The target is a DUF5082 domain-containing protein from the Terrabacteria group.

Target sequence: MTTEKMTVHKALAELKIIDDRIISAINGGTYCVANKHSNEKIKGVSVDEYKGVIQGYYDKATDLIRRRNAIKRAVVLSNSTTKVSINGEEYTRAEAIEMKNHGVEFDERMLEMLNKQYNKAQAEILKQNGDDLEKRAEQYVIGIYGSKEGKTNTDDFEKTKKDFMTANAFELVDPIKILDKINALEDKIASFKAEVDAALSVSNAITEIEISY

Starting minibinder: SNENEPLTPEDEEALARLYDALQVIIKALRKLKKALNKEQADLTAAPKMDADAVRAASAKVQLVNGIIKELEPLNSKVFNRSQGLDDDGGIYQ

The two are predicted to dock like this:
């Protein structure tokens, strides 16, 4: 029985490649053959020597499988027991992984909705105030006074137009100060993700696991 | 490509430096986006709206936001690679 220590970081790197090594070892091996009793050789070597070749293939493949499973189990155990600190609170590494994947999911959904509604409201205000408002104001004033060129009171015309535009302009109804909320939520999400990533990075680099065999 | 091979310590350090550089860039772009959003909001709220100015401010916000949306996944991928993780951040795959 042999024990080996490695960092979680190194263990994860090995797990990334070992499955392909296992498949290659399995597919490349010979594990039994049929041979006539009177034949003293198989593929150019004695039968006893060829038995050793077969045993070597079997041992190679099964050793890799055993190693992969030992590493995987040690990492899973380490995830469930090793603590990391995030915003001054302790979590297991397994909890931090969950937080990395789902810890701000509802904050992200809220941010998406805030952006959607803000953009919609801004587009409406642009359309109403930027494209249409002055045209409507001129039509209204012409309906009251006639054309500006038709000897109408020019001062009254311009004052009435300005008053119309002021009264009929669209505005944002925004009791929550939505842009401030969008900015704060973006900052919260980015900071949280960076802090979780940093905590996991440090933990993976300094935490050792021990495997047997 | 050998995307699944373990990185050397030197490669991991280079990726960590790239992650840090991308974080600085993304933070600067977010700060710029906040200022551009403020500019757009102020122009939209003006008593007599300059529609062309509002459209220009909106286009700037969209450009900066588009750049951020491209860089954020790249930065996550760089981080995961520097840590020996897959692209989804799987720690036990």
């Amino acid at each position: 029985m042999t024990t080996e220590k490695m960092t979680v970081h190194k263990a994860l790197a090995e797990l990334k490649i070992i499955d392909d090594r296992i498949i290659s070892a399995i597919n490349g091996g010979t594990y039994c053959v049929a041979n006539k009793h009177s034949n003293e050789k198989i593929k150019g070597v004695s039968v006893d020597e060829y038995k050793g070749v077969i045993q070597g293939y079997y041992d190679k493949a099964t050793d890799l499988i055993r190693r992969r499973n030992a590493i995987k189990r040690a990492v899973v155990l380490s995830n469930s027991t090793t603590k990391v600190s995030i915003n001054g609170e302790e979590y297991t590494r397994a909890e931090a992984i969950e937080m990395k994947n789902h810890g701000v999911e509802f904050d992200e959904r809220m941010l998406e909705m805030l952006n959607k509604q803000y953009n919609k409201a801004q587009a409406e205000i642009l359309k109403q105030n930027g494209d249409d408002l002055e045209k409507r104001a001129e039509q209204y004033v012409i309906g009251i006074y006639g054309s500006k060129e038709g000897k109408t009171n020019t001062d009254d015309f311009e004052k009435t137009k300005k008053d119309f535009m002021t009264a009929n302009a669209f505005e944002l109804v925004d009791p929550i100060k939505i842009l401030d909320k969008i900015n704060a939520l973006e900052d919260k999400i980015a900071s949280f993700k960076a802090e979780v990533d940093a905590a996991l990075s440090v933990s993976n680099a300094i935490t050792e696991i021990e495997i047997s065999y | 490509s050998n995307e699944n091979e373990p990185l050397t310590p030197e490669d991991e350090e280079a990726l960590a430096r790239l992650y840090d550089a991308l974080q600085v860039i993304i933070k600067a772009l977010r700060k710029l986006k906040k200022a551009l959003n403020k500019e757009q909001a102020d122009l939209t709220a003006a008593p007599k709206m300059d529609a062309d100015a509002v459209r220009a401010a909106s286009a700037k916000v969209q450009l900066v936001n588009g750049i951020i949306k491209e860089l954020e996944p790249l930065n996550s991928k760089v981080f995961n690679r520097s840590q020996g993780l897959d692209d989804d951040g799987g720690i036990y795959q």

Every structure and outcome described here is predicted, and none is measured.

The first mutant changes the binder with A41G and L85P, and is predicted to associate less readily than the starting design, which remains the incumbent. Loop residue L85 makes a backbone hydrogen bond to target K16, whereas proline only grazes target L12 and K16. Position 41 makes little contact either way. Proline may restrict the loop, and glycine may loosen helix 1.

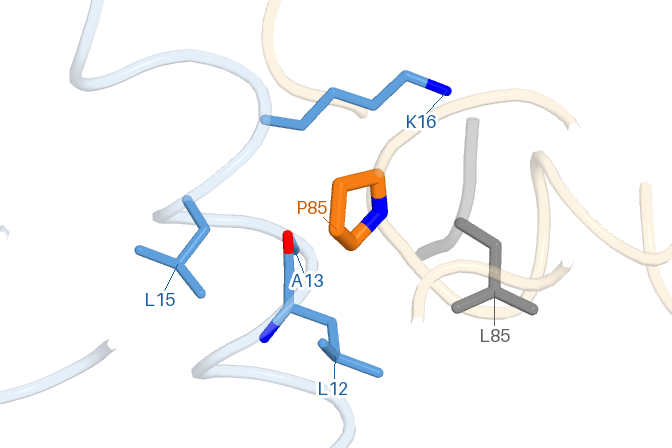
L85P beside target L12, A13, L15 and K16, with the old side chain gray, the new one orange and target residues blue. In every panel, a dashed line is a polar contact in that particular model; the description keeps to bonds found in a majority of the models.

K48R with I91M makes about no difference to modelled complex formation, and neither loop change is kept. Arginine preserves the positive charge and the salt bridge to target E134. M91 rests against target L12 and I97, where isoleucine only brushed I97, and binder Y92 also gains I97. The extra packing brings no evident benefit.

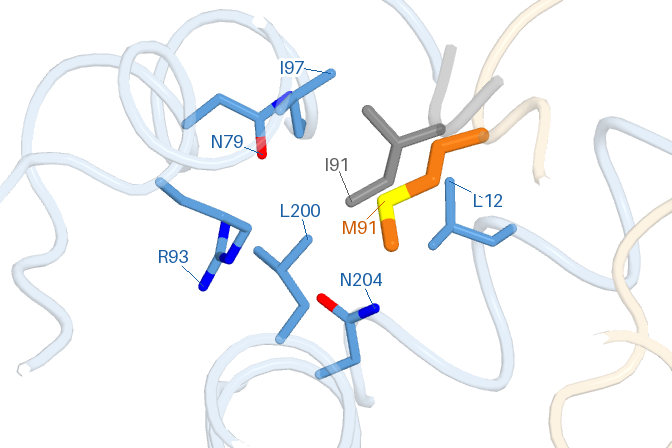
I91M among target L12, N79, R93, I97, L200 and N204.

The binder bearing V54F and R55K, both in helix 2, is predicted to engage the target less tightly than the incumbent and is set aside. F54 keeps target L126 and adds Q122, but K55 lies against L126 without arginine's salt bridge to target D131. Binder A51 also leaves target G130. These losses may outweigh the gains.

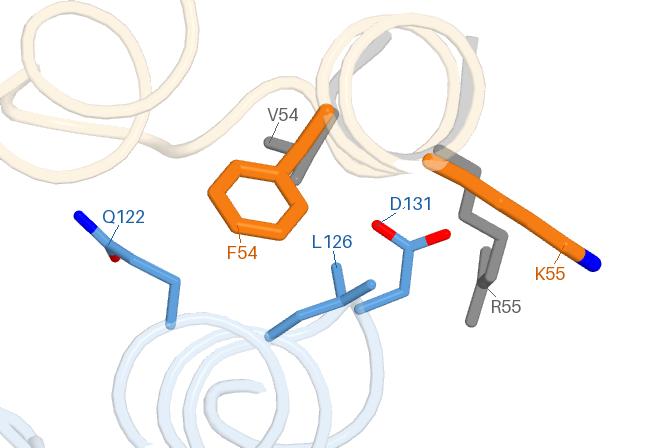
V54F and R55K beside target Q122, L126 and D131.

One would expect the mutant with K33H and Q93L to bind more weakly, so the incumbent stays. In helix 1, K33's salt bridge to target E186 becomes a hydrogen bond from the shorter, mostly neutral histidine, plausibly a poorer partner for a carboxylate. The binder's terminal residue 93 makes only glancing contact in either form, while its M49 loses target I125.

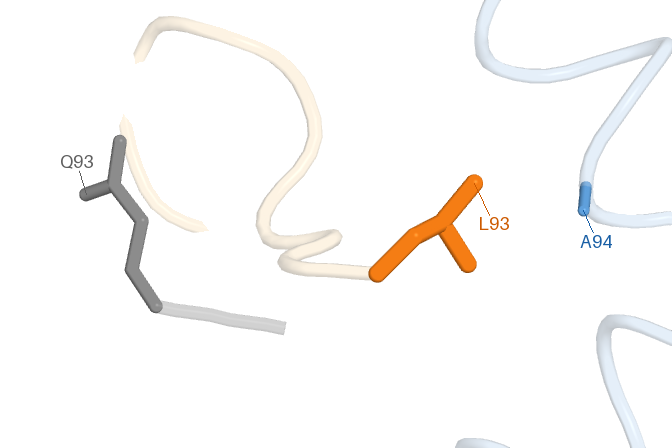
Q93L near target A94, with the old binder laid onto the new pose.

The mutant with M49K and N80V is computed to associate far less readily and is dropped. In the incumbent, loop residue M49 lies across target I125, L126, N129 and G130, while N80 in helix 2 hardly reaches target K100. The mutant cannot be placed reliably, but a charge is probably ill suited to methionine's partly hydrophobic site.

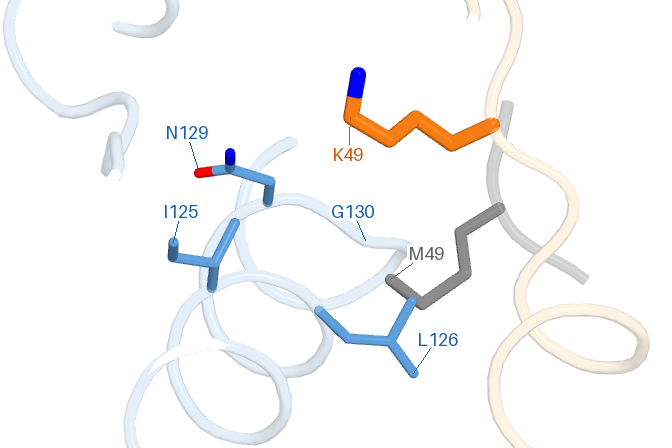
M49K beside target I125, L126, N129 and G130.

For E3Q with R30L, the predicted consequence is a gain in complex formation, and this mutant becomes the incumbent. In helix 1, R30 only skims target A190, whereas leucine packs against target E186. Loop position 3 gives up a faint contact with target K16. Binder Y19 gains packing and a hydrogen bond with target D197, and binder F79 trades target S201 for K100. Leucine may seat the helix better, though neither change is tested alone.

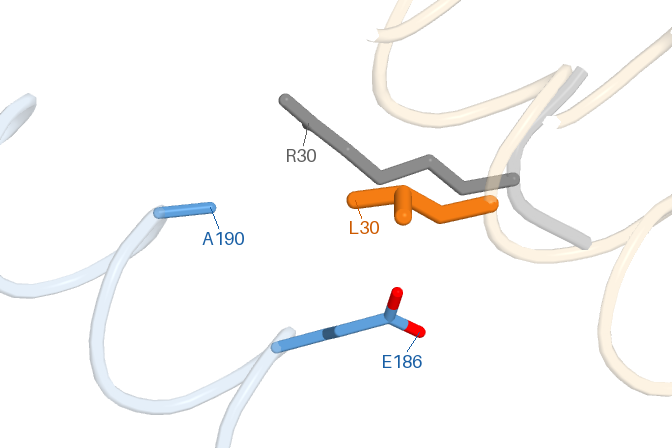
R30L beside target E186 and A190.

With R55G and F79H in helix 2, the binder is predicted to engage far less tightly, and the incumbent stands. R55 offers packing against target L126 and a salt bridge to D131, neither available to a residue without a side chain. F79 leans on target K100 and D197, and histidine is smaller and more polar. No dependable pose emerges, and either change could be responsible.

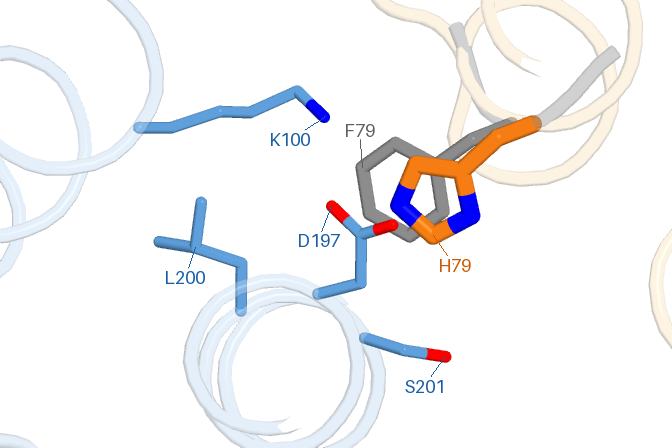
F79H near target K100, D197, L200 and S201, with the mutant laid onto the earlier design's pose.

One would expect F79Y with Q83R to bind far more weakly, so both are discarded. Y79 stays against target D197, hydrogen-bonds to its backbone and exchanges K100 for S201. Further along helix 2, R83 retains glutamine's hydrogen bond to target S201, loses that to N204 and adds a backbone bond to H9. These local exchanges hardly explain so large a drop, though packing lost at binder E12, Y19 and I91 suggests a wider disturbance.

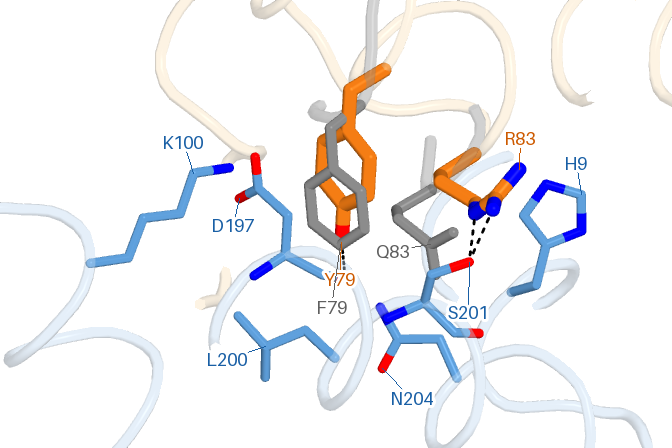
F79Y and Q83R among target H9, K100, D197, L200, S201 and N204.

The mutant carrying F79K and R81Q is modelled as associating far less readily and is not kept. Glutamine would relieve the closeness of like charges between binder R81, in helix 2, and target K16, but lysine removes the aromatic ring lying against target K100 and D197. Losing the ring may dominate, although the bound arrangement is too uncertain to tell.

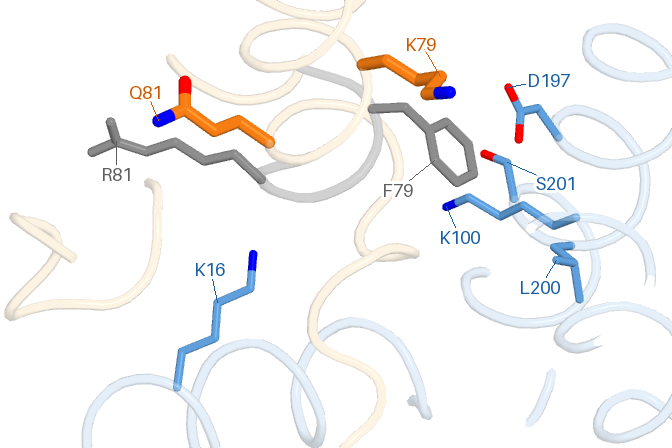
F79K and R81Q with target K16, K100, D197, L200 and S201.

K34T with Y92F leaves predicted complex formation about the same, and the incumbent remains. In helix 1, threonine gives up K34's salt bridge to target D187 but hydrogen-bonds to N183. In the binder's tail, Y92 has broad packing and hydrogen bonds to target N79, R93 and N204, whereas phenylalanine merely brushes N79 and A94. Those tail contacts may be worth less than they appear.

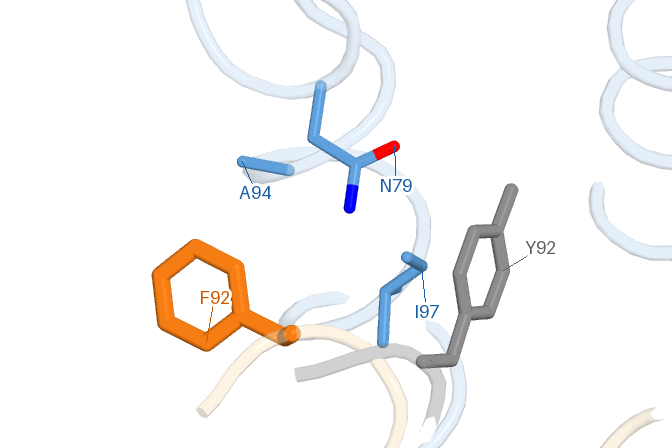
Y92F near target N79, A94 and I97, with the old binder laid onto the new pose.

The binder bearing E12L and L85Q is predicted to engage far less tightly and is rejected. In helix 1, leucine cannot reproduce E12's side-chain hydrogen bond to target H9. Glutamine at 85 puts a polar group where leucine meets the hydrophobic target L12. Both are plausible costs, but there is no trustworthy pose to confirm them.

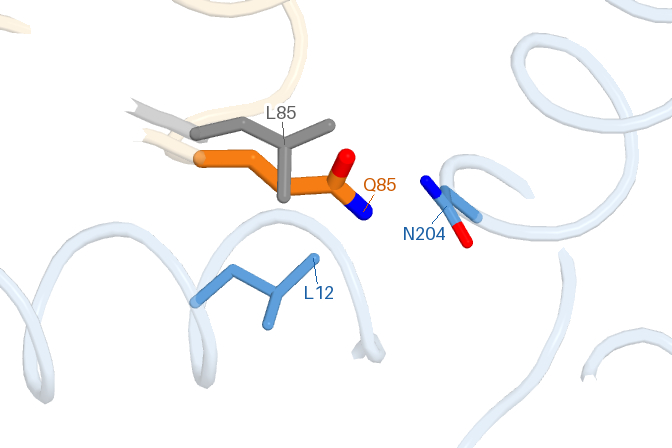
L85Q beside target L12 and N204.

One would expect L30R with Y92W to bind more weakly, and neither is carried forward. Restoring arginine removes the packing against target E186. The bulkier W92 lies against target L12, L15 and K16, with a backbone hydrogen bond to K72 in place of tyrosine's bonds. Binder Y19 also loses its packing against target D197, which fits the idea that L30 helps seat helix 1, without proving it.

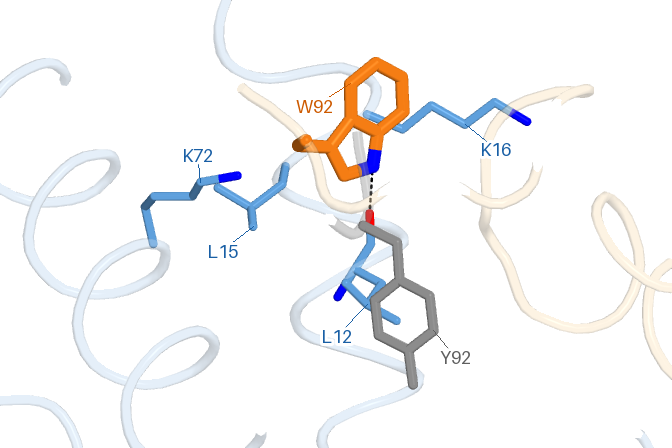
Y92W near target L12, L15, K16 and K72, with the old binder laid onto the new pose.

The mutant with N4F and F79R is computed to associate far less readily, leaving the incumbent in place. Loop position 4 swaps a hydrogen bond to target D20 for packing against K16. R79 forms a salt bridge with target D197, yet binder Q83 loses its hydrogen bond to target S201, and binder E12 its packing against target H9. A new charge pair apparently cannot offset what else is disturbed.

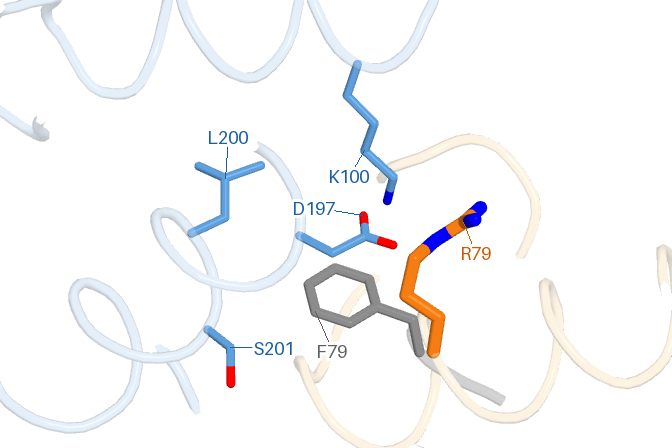
F79R beside target K100, D197, L200 and S201.

Q23V with M49T brings a large predicted loss in complex formation, and both are dropped. Q23 in helix 1 scarcely meets target A194, whereas M49 covers the patch around target I125 and L126. The mutant has no convincing placement. Short threonine and charged lysine may both lack the long nonpolar surface this patch favors, though each comes with another change.

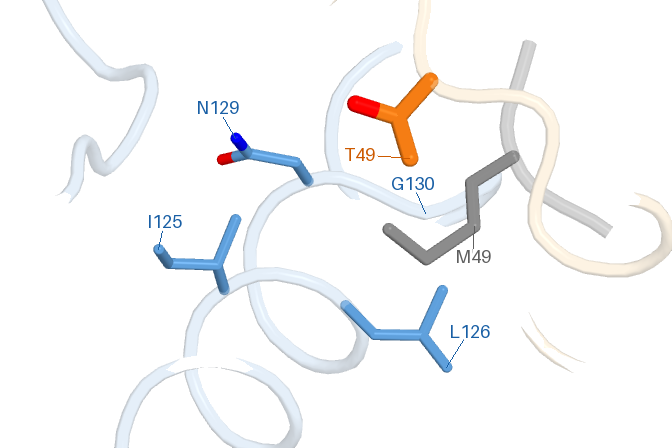
M49T beside target I125, L126, N129 and G130.

The binder bearing K34Q and I91Q is predicted to engage more tightly and becomes the incumbent. Q34 stays against target N183 and replaces the salt bridge to D187 with hydrogen bonds to E186 and D187. Q91 keeps isoleucine's packing against target L15 and K16 and its backbone bond to K72, while binder Y92 and Q93 shed some packing. An amide bridging neighbouring carboxylates could explain the gain, but the changes are not separated.

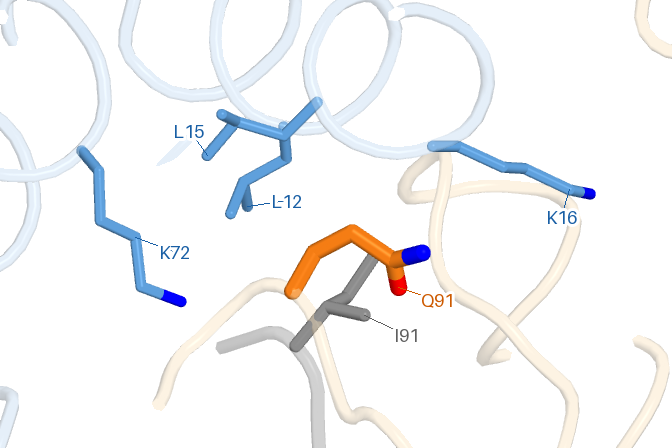
I91Q beside target L12, L15, K16 and K72.

One would expect Q40R with L85Y to bind more tightly than the incumbent, and both are kept. In helix 1, Q40 just reaches target Q122, whereas the longer arginine lies along Y118 and Q122 and hydrogen-bonds to N119. Y85 preserves leucine's packing against target L12 and adds a hydrogen bond to N204. Both seem to benefit from a polar tip on a side chain that also packs, despite some packing lost elsewhere.

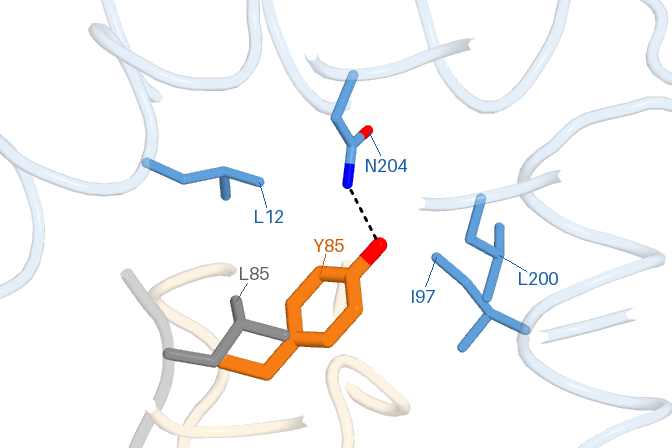
L85Y among target L12, I97, L200 and N204.

This mutant is the best overall. It carries E3Q, R30L, K34Q, Q40R, L85Y and I91Q, has a confidently modelled interface, and is predicted to bind far better than the starting design.

Final sequence: SNQNEPLTPEDEEALARLYDALQVIIKALLKLKQALNKERADLTAAPKMDADAVRAASAKVQLVNGIIKELEPLNSKVFNRSQGYDDDGGQYQ

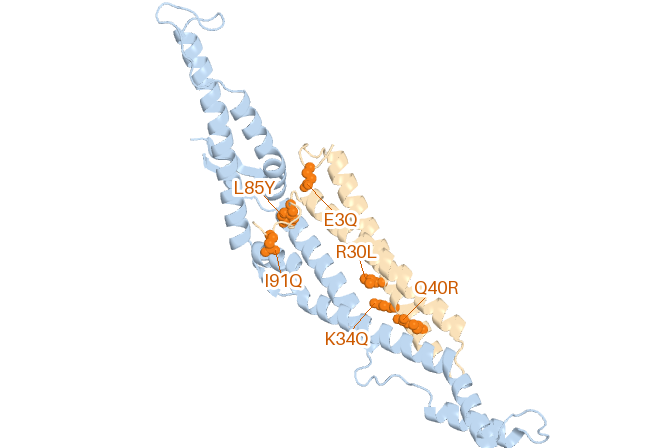
The whole final complex, with the target pale blue, the binder pale orange and side chains that differ from the start as orange spheres.

The predictions favor a long nonpolar side chain at binder position 49, against target I125 and L126, and phenylalanine at 79, against target D197 and L200. Every mutant replacing either fares far worse, although paired changes make each assignment an inference. They also favor keeping binder K33 and R55 opposite target E186 and D131, and the hydrogen bonds from binder E12, Y19 and Q83 to target H9, D197 and S201, respectively.

Around these, the favored binder has leucine at 30 for packing, glutamine at 34 for the acidic patch, and arginine at 40 and tyrosine at 85 to both pack and hydrogen-bond. Its tail contacts shift between models and are a poor guide. The predictions argue against charged or short residues at 49, more polar ones at 79, proline or glutamine at 85, and glycine within the helices.